# Mutating an antibody against a PTS EIIB protein

The target, a PTS EIIB type-3 domain-containing protein from Erysipelotrichales: MIKAILVCTQGMSTNIMKMKIEEAAKNDQKELDIQAVGLDELDTYLKGTDIVILGPQIKYAEKMIREQLDKVDSQILMMCMEPADFGLMRGTVVYQKMLDCLKQQ

The starting antibody Fv: VH: QVQLVQSGAEVKKPGASVKVSCKAFGYTSTYSVVHWVRQAPGQGLEWVGWILPASGDSKYAQKFQGRVTMTRDTSISTAYMELSRLRSDDTAVYYCARVPLSLDPELKTVWGQGTMVTVSS VL: DIQMTQSPSSVSASVGDRVTIACRASQDIYNFLNWYQQRPGKAPQLLIYAADNLESGVPSRFSGSGSGTDFTLTINSLQPEDFATYYCQQDADEELTFGGGTKLEIK

In silico complex, binder last:
């Protein structure tokens, strides 16, 4: 089972993206636990997380989030979602990029 | 509910510097971004830059590189913008705006009331 | 740099009219386009985010449309409080760029 956190703002668009990533995982026959949170909730979900996916709106905080992850577990992976992938709701593309990130580590 | 209160109007001579403050009241979190935006009289909105109060990281519009510095003091929930080597075309109202980095729908983008900076010889 | 072009620069209209305002980006910004209203002497206020989502508390007579490079703000049945200046603003990158504004004046 892959445990992922999607860190975003704009709740409605974030929920749609989360659902599309979940759909891609089901179609790939992979078990995925993905939670959508804002930066203010991130610490609550970090333990046992494999990868954190940043939405474009949270990119301001990329450096700070990496430092925060390292304090919990330096093995937690992080990727930034491309603006096109979020704006066009490319859940399958984001899912595949997540898998690629997990394989490289 | 967050409210932003900015420092008072300033009159400066060319070549001087100005430092505008933006203090947050109400429940605040360092998990936000503070933007600075200016508006010359009768003109449109112009982005100056942003600061992330939690880390102190900032980014400035190319036009202002080398003349603007954004800082903060998290102990008093205050962001600052300092603009140096002032010239007459820096005359504008300077706004701060706080954008929450949260999924909570109760947390909204809030703007300060604006600070008039007048640069005249 | 992403440049934002608004048209028209001003519009004269009457209460009850429908008004459309256009915004064009110099490159693809997908749906990362916001609309602001600014009344005279006041700070700007967010109306629409992500091209077509109304901010909480904004009347339903406001709507946004478009994607890519071309965007439209529509105001149906203008009210007296709608006479203001409207700005589009992109946030597709970390640098926020505003359009030149459209002043909506009473005819």
């Amino acid at each position: 089972m892959i445990k992922a956190i999607l860190v975003c703002t704009q709740g409605m668009s974030t929920n749609i993206m989360k659902m599309k990533i979940e759909e891609a995982a089901k179609n790939d026959q992979k078990e995925l636990d993905i939670q959508a949170v804002g930066l203010d909730e991130l610490d609550t979900y970090l333990k046992g997380t494999d990868i954190v996916i940043l939405g474009p709106q949270i990119k301001y905080a990329e450096k700070m989030i990496r430092e925060q992850l390292d304090k919990v577990d330096s093995q937690i992976l992080m990727m930034c979602m491309e603006p096109a992938d979020f704006g066009l709701m490319r859940g399958t593309v984001v899912y595949q990029k997540m898998l690629d990130c997990l394989k490289q580590q | 509910q967050v409210q932003l209160v900015q420092s008072g109007a300033e009159v400066k001579k060319p070549g001087a510097s100005v430092k505008v403050s933006c203090k947050a009241f109400g429940y605040t979190s360092t998990y936000s971004v503070v933007h600075w935006v200016r508006q010359a009289p009768g003109q449109g909105l112009e982005w100056v830059g942003w600061i992330l109060p939690a880390s102190g990281d900032s980014k400035y519009a190319q036009k202002f590189q080398g003349r603007v510095t954004m800082t903060r003091d998290t102990s008093i929930s205050t962001a600052y913008m300092e603009l140096s080597r002032l010239r007459s075309d820096d005359t504008a109202v300077y706004y701060c705006a706080r954008v929450p980095l949260s999924l909570d729908p109760e947390l909204k983008t809030v703007w300060g009331q604006g600070t008039m900076v007048t640069v005249s010889s | 740099d992403i440049q934002m072009t608004q048209s028209p620069s001003s519009v004269s209209a009457s209460v009850g009219d429908r008004v459309t305002i256009a915004c064009r980006a110099s490159q693809d910004i997908y749906n990362f386009l916001n609309w602001y209203q600014q009344r005279p002497g006041k700070a700007p206020q967010l109306l629409i985010y992500a091209a077509d989502n109304l901010e909480s508390g904004v009347p339903s007579r406001f709507s946004g449309s478009g994607s890519g490079t071309d965007f439209t703000l529509t105001i149906n049945s203008l009210q007296p409080e709608d006479f203001a200046t409207y700005y589009c603003q992109q946030d597709a990158d970390e640098e926020l760029t505003f359009g030149g504004g459209t002043k909506l004046e009473i005819k």

VH covers target Leu39, Asp40, Tyr60 and Met64 and reaches a patch around Thr9 and Val37. VL lies over target Pro56, Pro83 and Gln10. Residues are numbered sequentially along each chain.

All structures and binding changes here are computed, not measured. Each design is compared with its parent, the best design so far.

## Arginine in place of VH Asp57, valine in place of VH Leu103

This pair is predicted to destabilize the complex severely. In the parent, VH Asp57 grazes target Lys63, while VH Leu103 in CDR-H3 rests against target Cys8, Thr9, Thr14, Ala36 and Val37. Arginine may repel the lysine and valine may fall short of the patch, but the design cannot be placed reliably, and neither mutation is isolated.

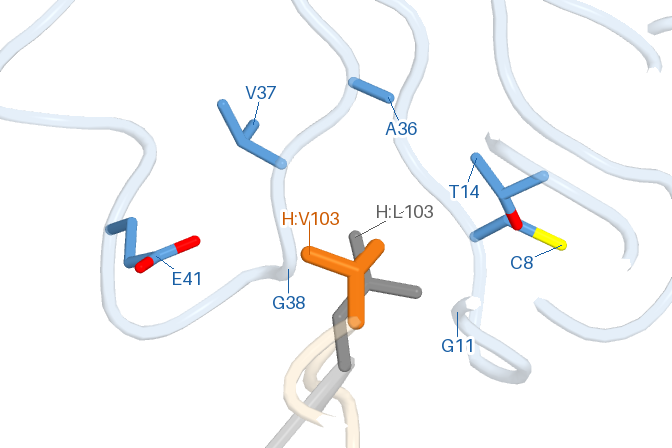
Valine (orange) in place of VH Leu103 (gray), near target Cys8, Thr14 and Val37 (blue). Each close-up shows one of several predicted models, with close polar atoms joined by dashes; the description keeps to bonds found in a majority of the models.

## Asparagine in place of VH Val33

The design scores below the parent. Both side chains at this CDR-H1 position touch target Tyr60, and asparagine adds a hydrogen bond, while VL Tyr30 loses target Leu88. The new bond may not repay the cost of stripping water from an amide.

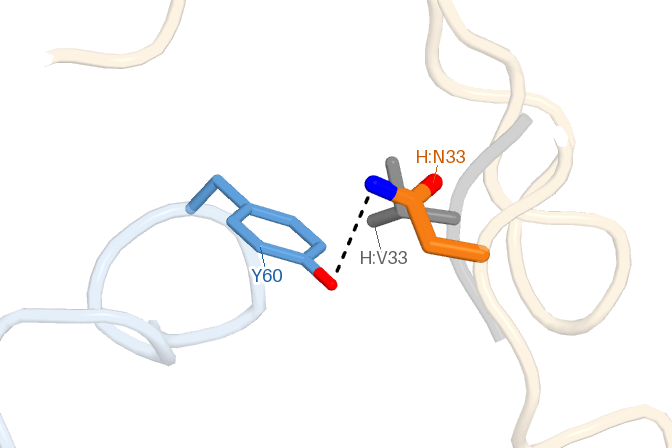
Asparagine in place of VH Val33, beside target Tyr60.

## Threonine in place of VL Glu94

This CDR-L3 mutation is predicted to stabilize the complex and is carried forward. Glutamate only brushes target Lys59 and Tyr60, whereas threonine settles against the tyrosine. A short, neutral side chain with a methyl group probably suits the ring better than a flexible, charged one.

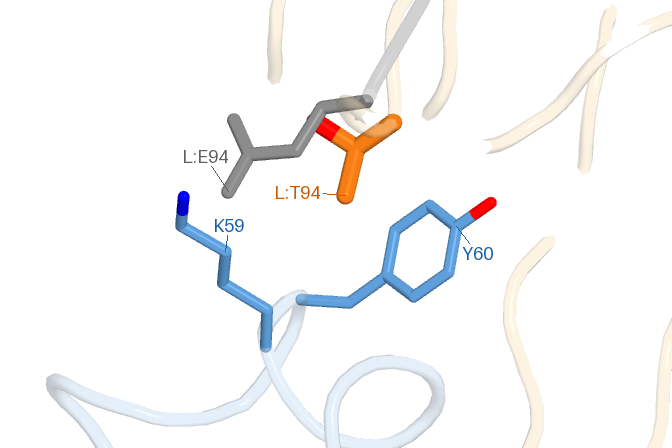
Threonine in place of VL Glu94, with target Lys59 and Tyr60.

## Tyrosine in place of VH Leu52

With tyrosine at this CDR-H2 position, the design scores far below the parent. Both residues contact target Ala61 and Met64, and VH Leu101 even gains target Tyr60. The contacts do not explain the loss, although the larger, rigid ring may fit this helical surface poorly.

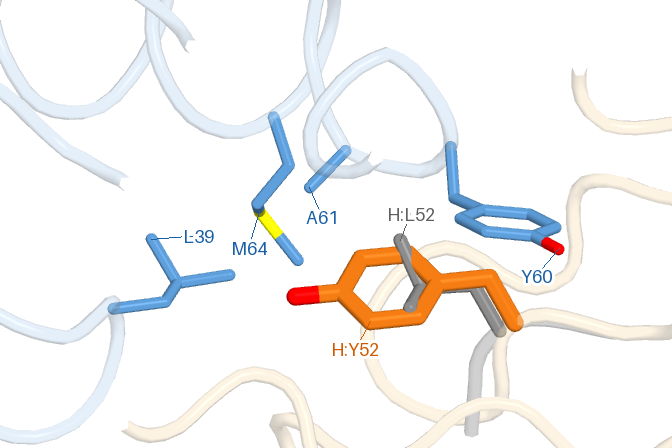
Tyrosine in place of VH Leu52, near target Tyr60, Ala61 and Met64.

## Methionine in place of VL Phe32

This CDR-L1 mutation is predicted to destabilize the complex. Methionine keeps target Pro56, Pro83 and Phe86 but loses Gln57. Elsewhere, VH Leu52 trades target Met64 for Tyr60, and VH Ser102 gains a backbone hydrogen bond to target Gln10. Flat rings stack well on proline, which a flexible chain may fail to imitate.

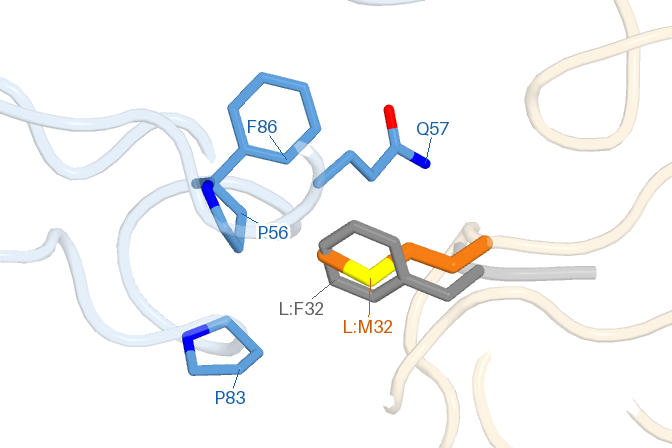
Methionine in place of VL Phe32, among target Pro56, Gln57, Pro83 and Phe86.

## Valine in place of VH Trp50, isoleucine in place of VH Leu101

Together these score far below the parent. There, VH Trp50 lies against target Tyr60, and VH Leu101 touches target Thr9, Leu39 and Ile58, with a backbone hydrogen bond to Leu39. The design yields no dependable structure. Losing the large ring, adding a branch beside the bonded backbone, or both could be responsible.

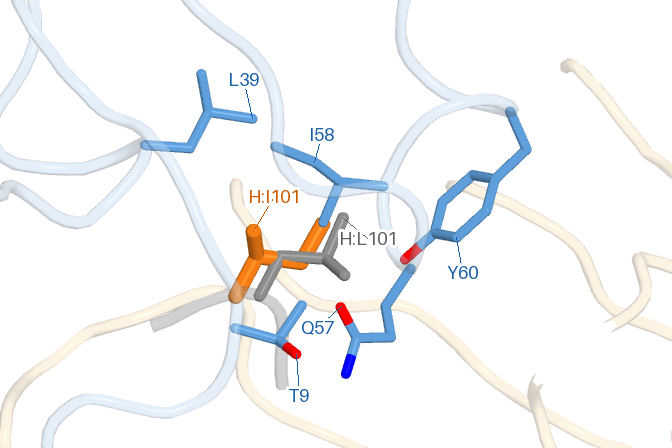
Isoleucine in place of VH Leu101, near target Thr9, Leu39 and Ile58.

## Tryptophan in place of VH Leu103

The design scores below the parent. Tryptophan exchanges leucine's contacts with target Cys8 and Thr9 for Gln10 and Gly38, and hydrogen-bonds to the backbone of target Val37. However, VH Leu101 loses target Ile58 and its backbone bond to target Leu39, and VH Ala54 loses target Met64. Making room for the bulky ring appears to cost contacts elsewhere.

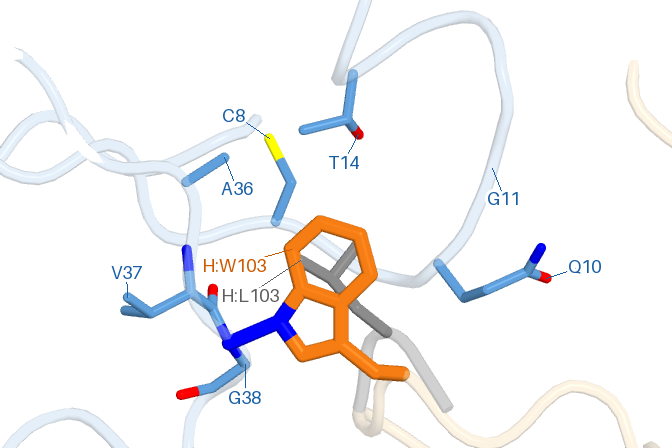
Tryptophan in place of VH Leu103, with target Gln10, Thr14, Val37 and Gly38.

## Phenylalanine in place of VL Tyr49

This framework mutation is predicted to destabilize the complex greatly. Tyrosine leans on target Gln10, whereas phenylalanine, lacking only the hydroxyl, holds no lasting target contact. A polar group on the ring may matter, but the lost contact alone does not explain so large a change.

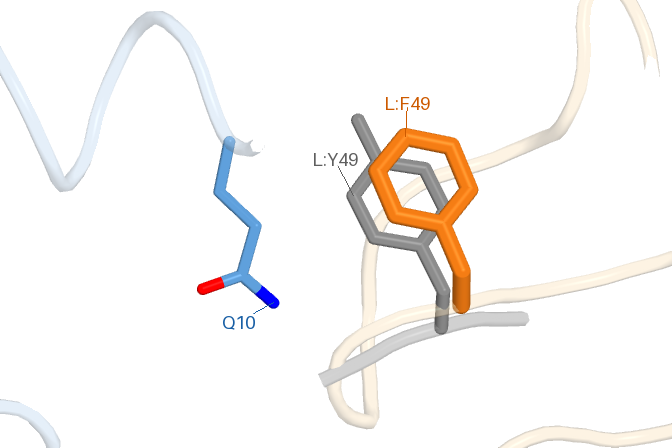
Phenylalanine in place of VL Tyr49, beside target Gln10.

## Leucine in place of VH Val33, phenylalanine in place of VH Leu103

The combination scores far below the parent, and its position on the target is uncertain. Both mutations enlarge residues already in contact: VH Val33 with target Tyr60, and VH Leu103 with the patch around target Thr9. Crowding is plausible at either site.

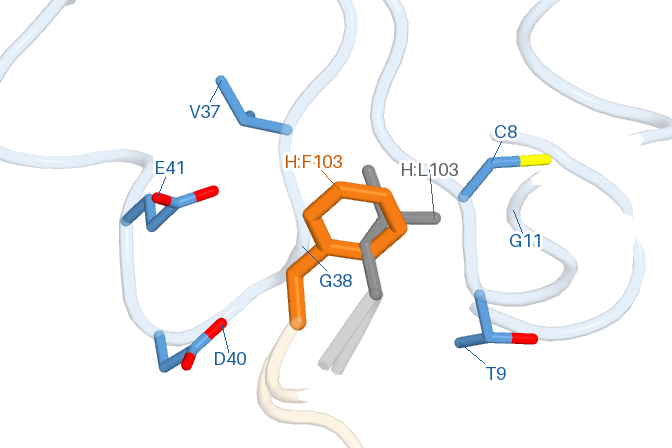
Phenylalanine in place of VH Leu103, overlaid on the parent's pose near target Cys8, Thr9 and Val37.

## Isoleucine in place of VH Pro53, threonine in place of VH Ser102

This design scores above the parent, and both mutations are kept. Neither residue at VH position 53 steadily touches the target. At VH position 102, serine's hydrogen bond to target Asp40 gives way to threonine's packing against it, while VH Tyr31 loses target Met64. The added methyl may improve the fit, or removing proline may relax CDR-H2; their contributions cannot be separated.

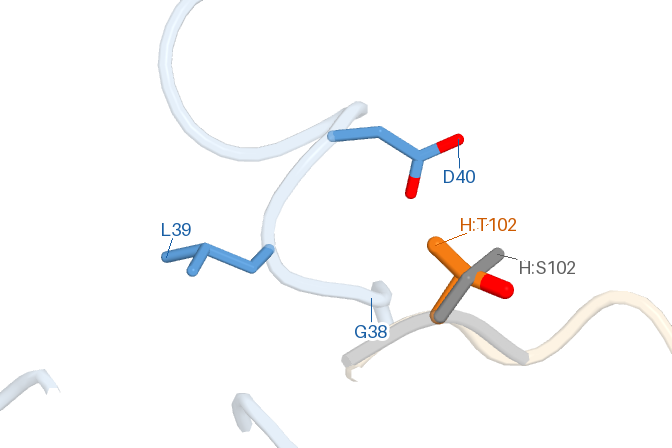
Threonine in place of VH Ser102, alongside target Gly38, Leu39 and Asp40.

## Valine in place of VL Ala92

Valine is predicted to stabilize the complex, and this design becomes the parent. Alanine scarcely reaches target Pro83, whereas valine presses against it, and neighboring VL Asp93 gains a salt bridge to target Lys59. The extra methyl groups probably fill a small gap and help position CDR-L3.

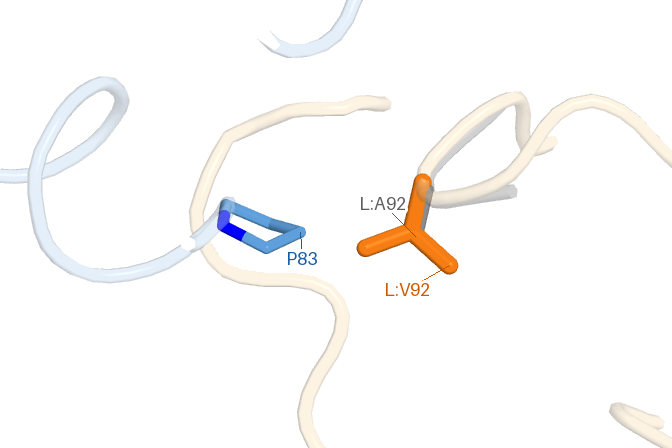
Valine in place of VL Ala92, beside target Pro83.

## Tyrosine in place of VH Val33, methionine in place of VH Thr102

These mutations are predicted to destabilize the complex sharply. In the parent, compact, branched side chains at these positions meet target Tyr60 and Asp40, respectively. Either replacement may be too large, but no trustworthy arrangement emerges to show which.

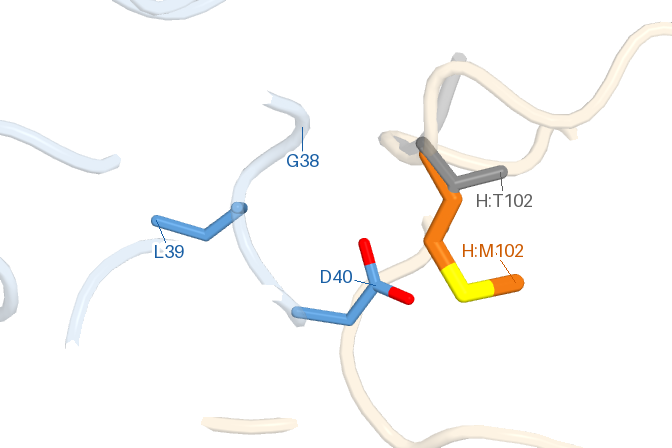
Methionine in place of VH Thr102, near target Gly38, Leu39 and Asp40.

## Tryptophan in place of VL Tyr49

The design scores about level with the parent, which is retained. Like phenylalanine, tryptophan gives up the steady contact with target Gln10, so that contact seems dispensable. Tyrosine and tryptophan both carry a hydrogen-bond donor that phenylalanine lacks, a possible explanation that the contacts do not confirm.

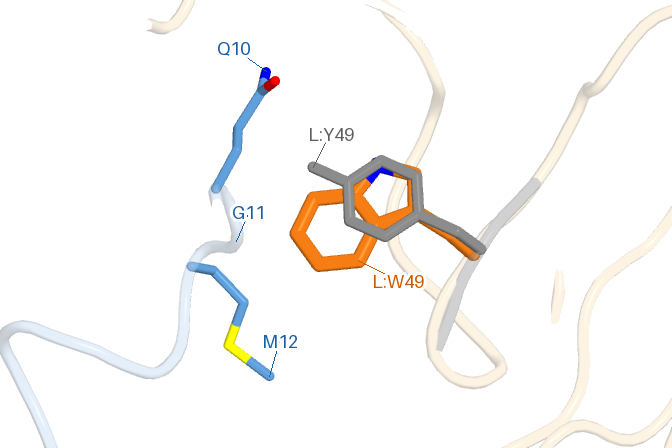
Tryptophan in place of VL Tyr49, with target Gln10, Gly11 and Met12.

## Histidine in place of VL Phe32, glutamate in place of VL Ala50

Predicted stability is essentially unchanged, and neither mutation is kept. Histidine preserves the ring contacts with target Pro56 and Pro83 and hydrogen-bonds to the latter's backbone. Where alanine skims target Gln10, glutamate hydrogen-bonds to target Ser13 and Gln57. VH Thr102 and Pro105 gain target Gln10 as VL Tyr49 loses it, and VH Leu103 loses target Cys8 and Gly38. Lost packing and the cost of burying polar groups may cancel the new bonds.

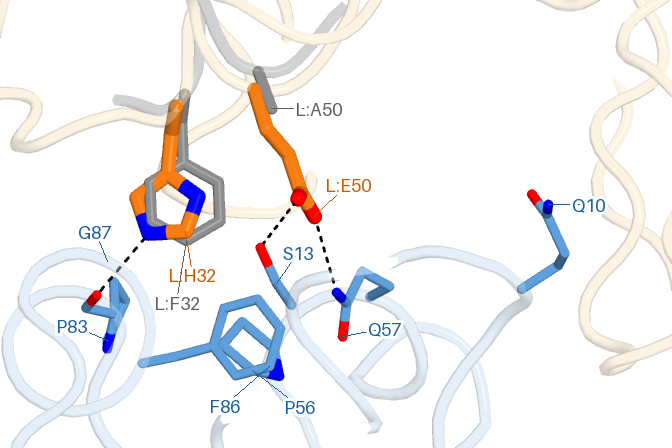
Histidine in place of VL Phe32 and glutamate in place of VL Ala50, near target Ser13, Pro56, Gln57 and Pro83.

## Glutamine in place of VH Leu103

This design roughly ties with the parent and is not adopted. Glutamine keeps target Thr9, Val37 and Gly38, loses Cys8 and Thr14, and hydrogen-bonds to the Thr9 backbone. VH Leu101 gains target Ile58, and VH Thr102 gains a backbone bond to target Gln10, which VL Tyr49 releases. Accessible target backbone apparently lets this patch accept a polar residue of about leucine's size.

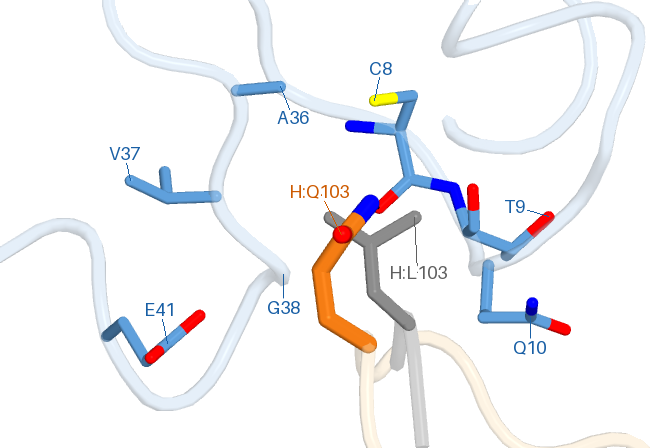
Glutamine in place of VH Leu103, among target Thr9, Val37 and Gly38.

## The combined mutations

The best design overall: VH: QVQLVQSGAEVKKPGASVKVSCKAFGYTSTYSVVHWVRQAPGQGLEWVGWILIASGDSKYAQKFQGRVTMTRDTSISTAYMELSRLRSDDTAVYYCARVPLTLDPELKTVWGQGTMVTVSS VL: DIQMTQSPSSVSASVGDRVTIACRASQDIYNFLNWYQQRPGKAPQLLIYAADNLESGVPSRFSGSGSGTDFTLTINSLQPEDFATYYCQQDVDTELTFGGGTKLEIK

It carries isoleucine in place of VH Pro53, threonine in place of VH Ser102, valine in place of VL Ala92 and threonine in place of VL Glu94. It scores far above the starting antibody, and its interface is predicted with confidence.

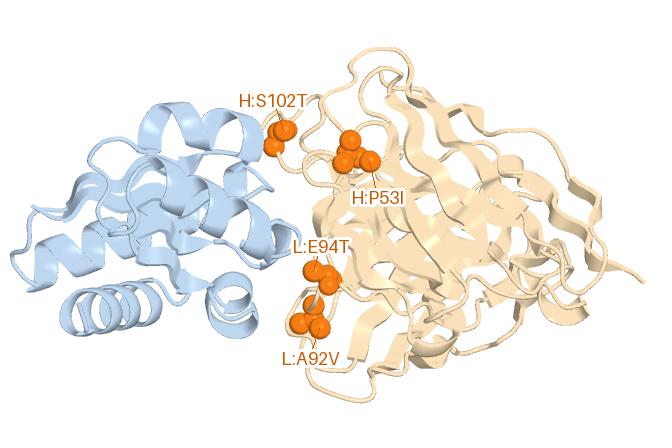
The final complex, with the target pale blue, the antibody pale orange and side chains that differ from the start as orange spheres.

## What the target wants

The predictions favor close packing by modestly sized side chains, supported by the existing aromatic rings. Target Tyr60 is a hub, surrounded by VH Val33, His35 and Trp50 and the small, neutral VL Thr94. VH Leu52 covers target Ala61 and Met64. Around target Pro83, the preference is for a ring at VL position 32 and valine over alanine at VL position 92. Two acids, VH Asp57 and VL Asp93, pair with target Lys63 and Lys59, respectively.

In CDR-H3, the favored arrangement has VH Leu101 backbone-bonded to target Leu39, a compact residue at VH position 102 against target Asp40, and leucine or glutamine at VH position 103.

The predictions argue against asparagine at VH position 33, tyrosine at VH 52, tryptophan at VH 103 and phenylalanine at VL 49. Large residues at VH 33 and 102 are also suspect, though tested only in paired mutations. An added hydrogen bond does not by itself promise better predicted binding, and must be weighed against the packing it disturbs.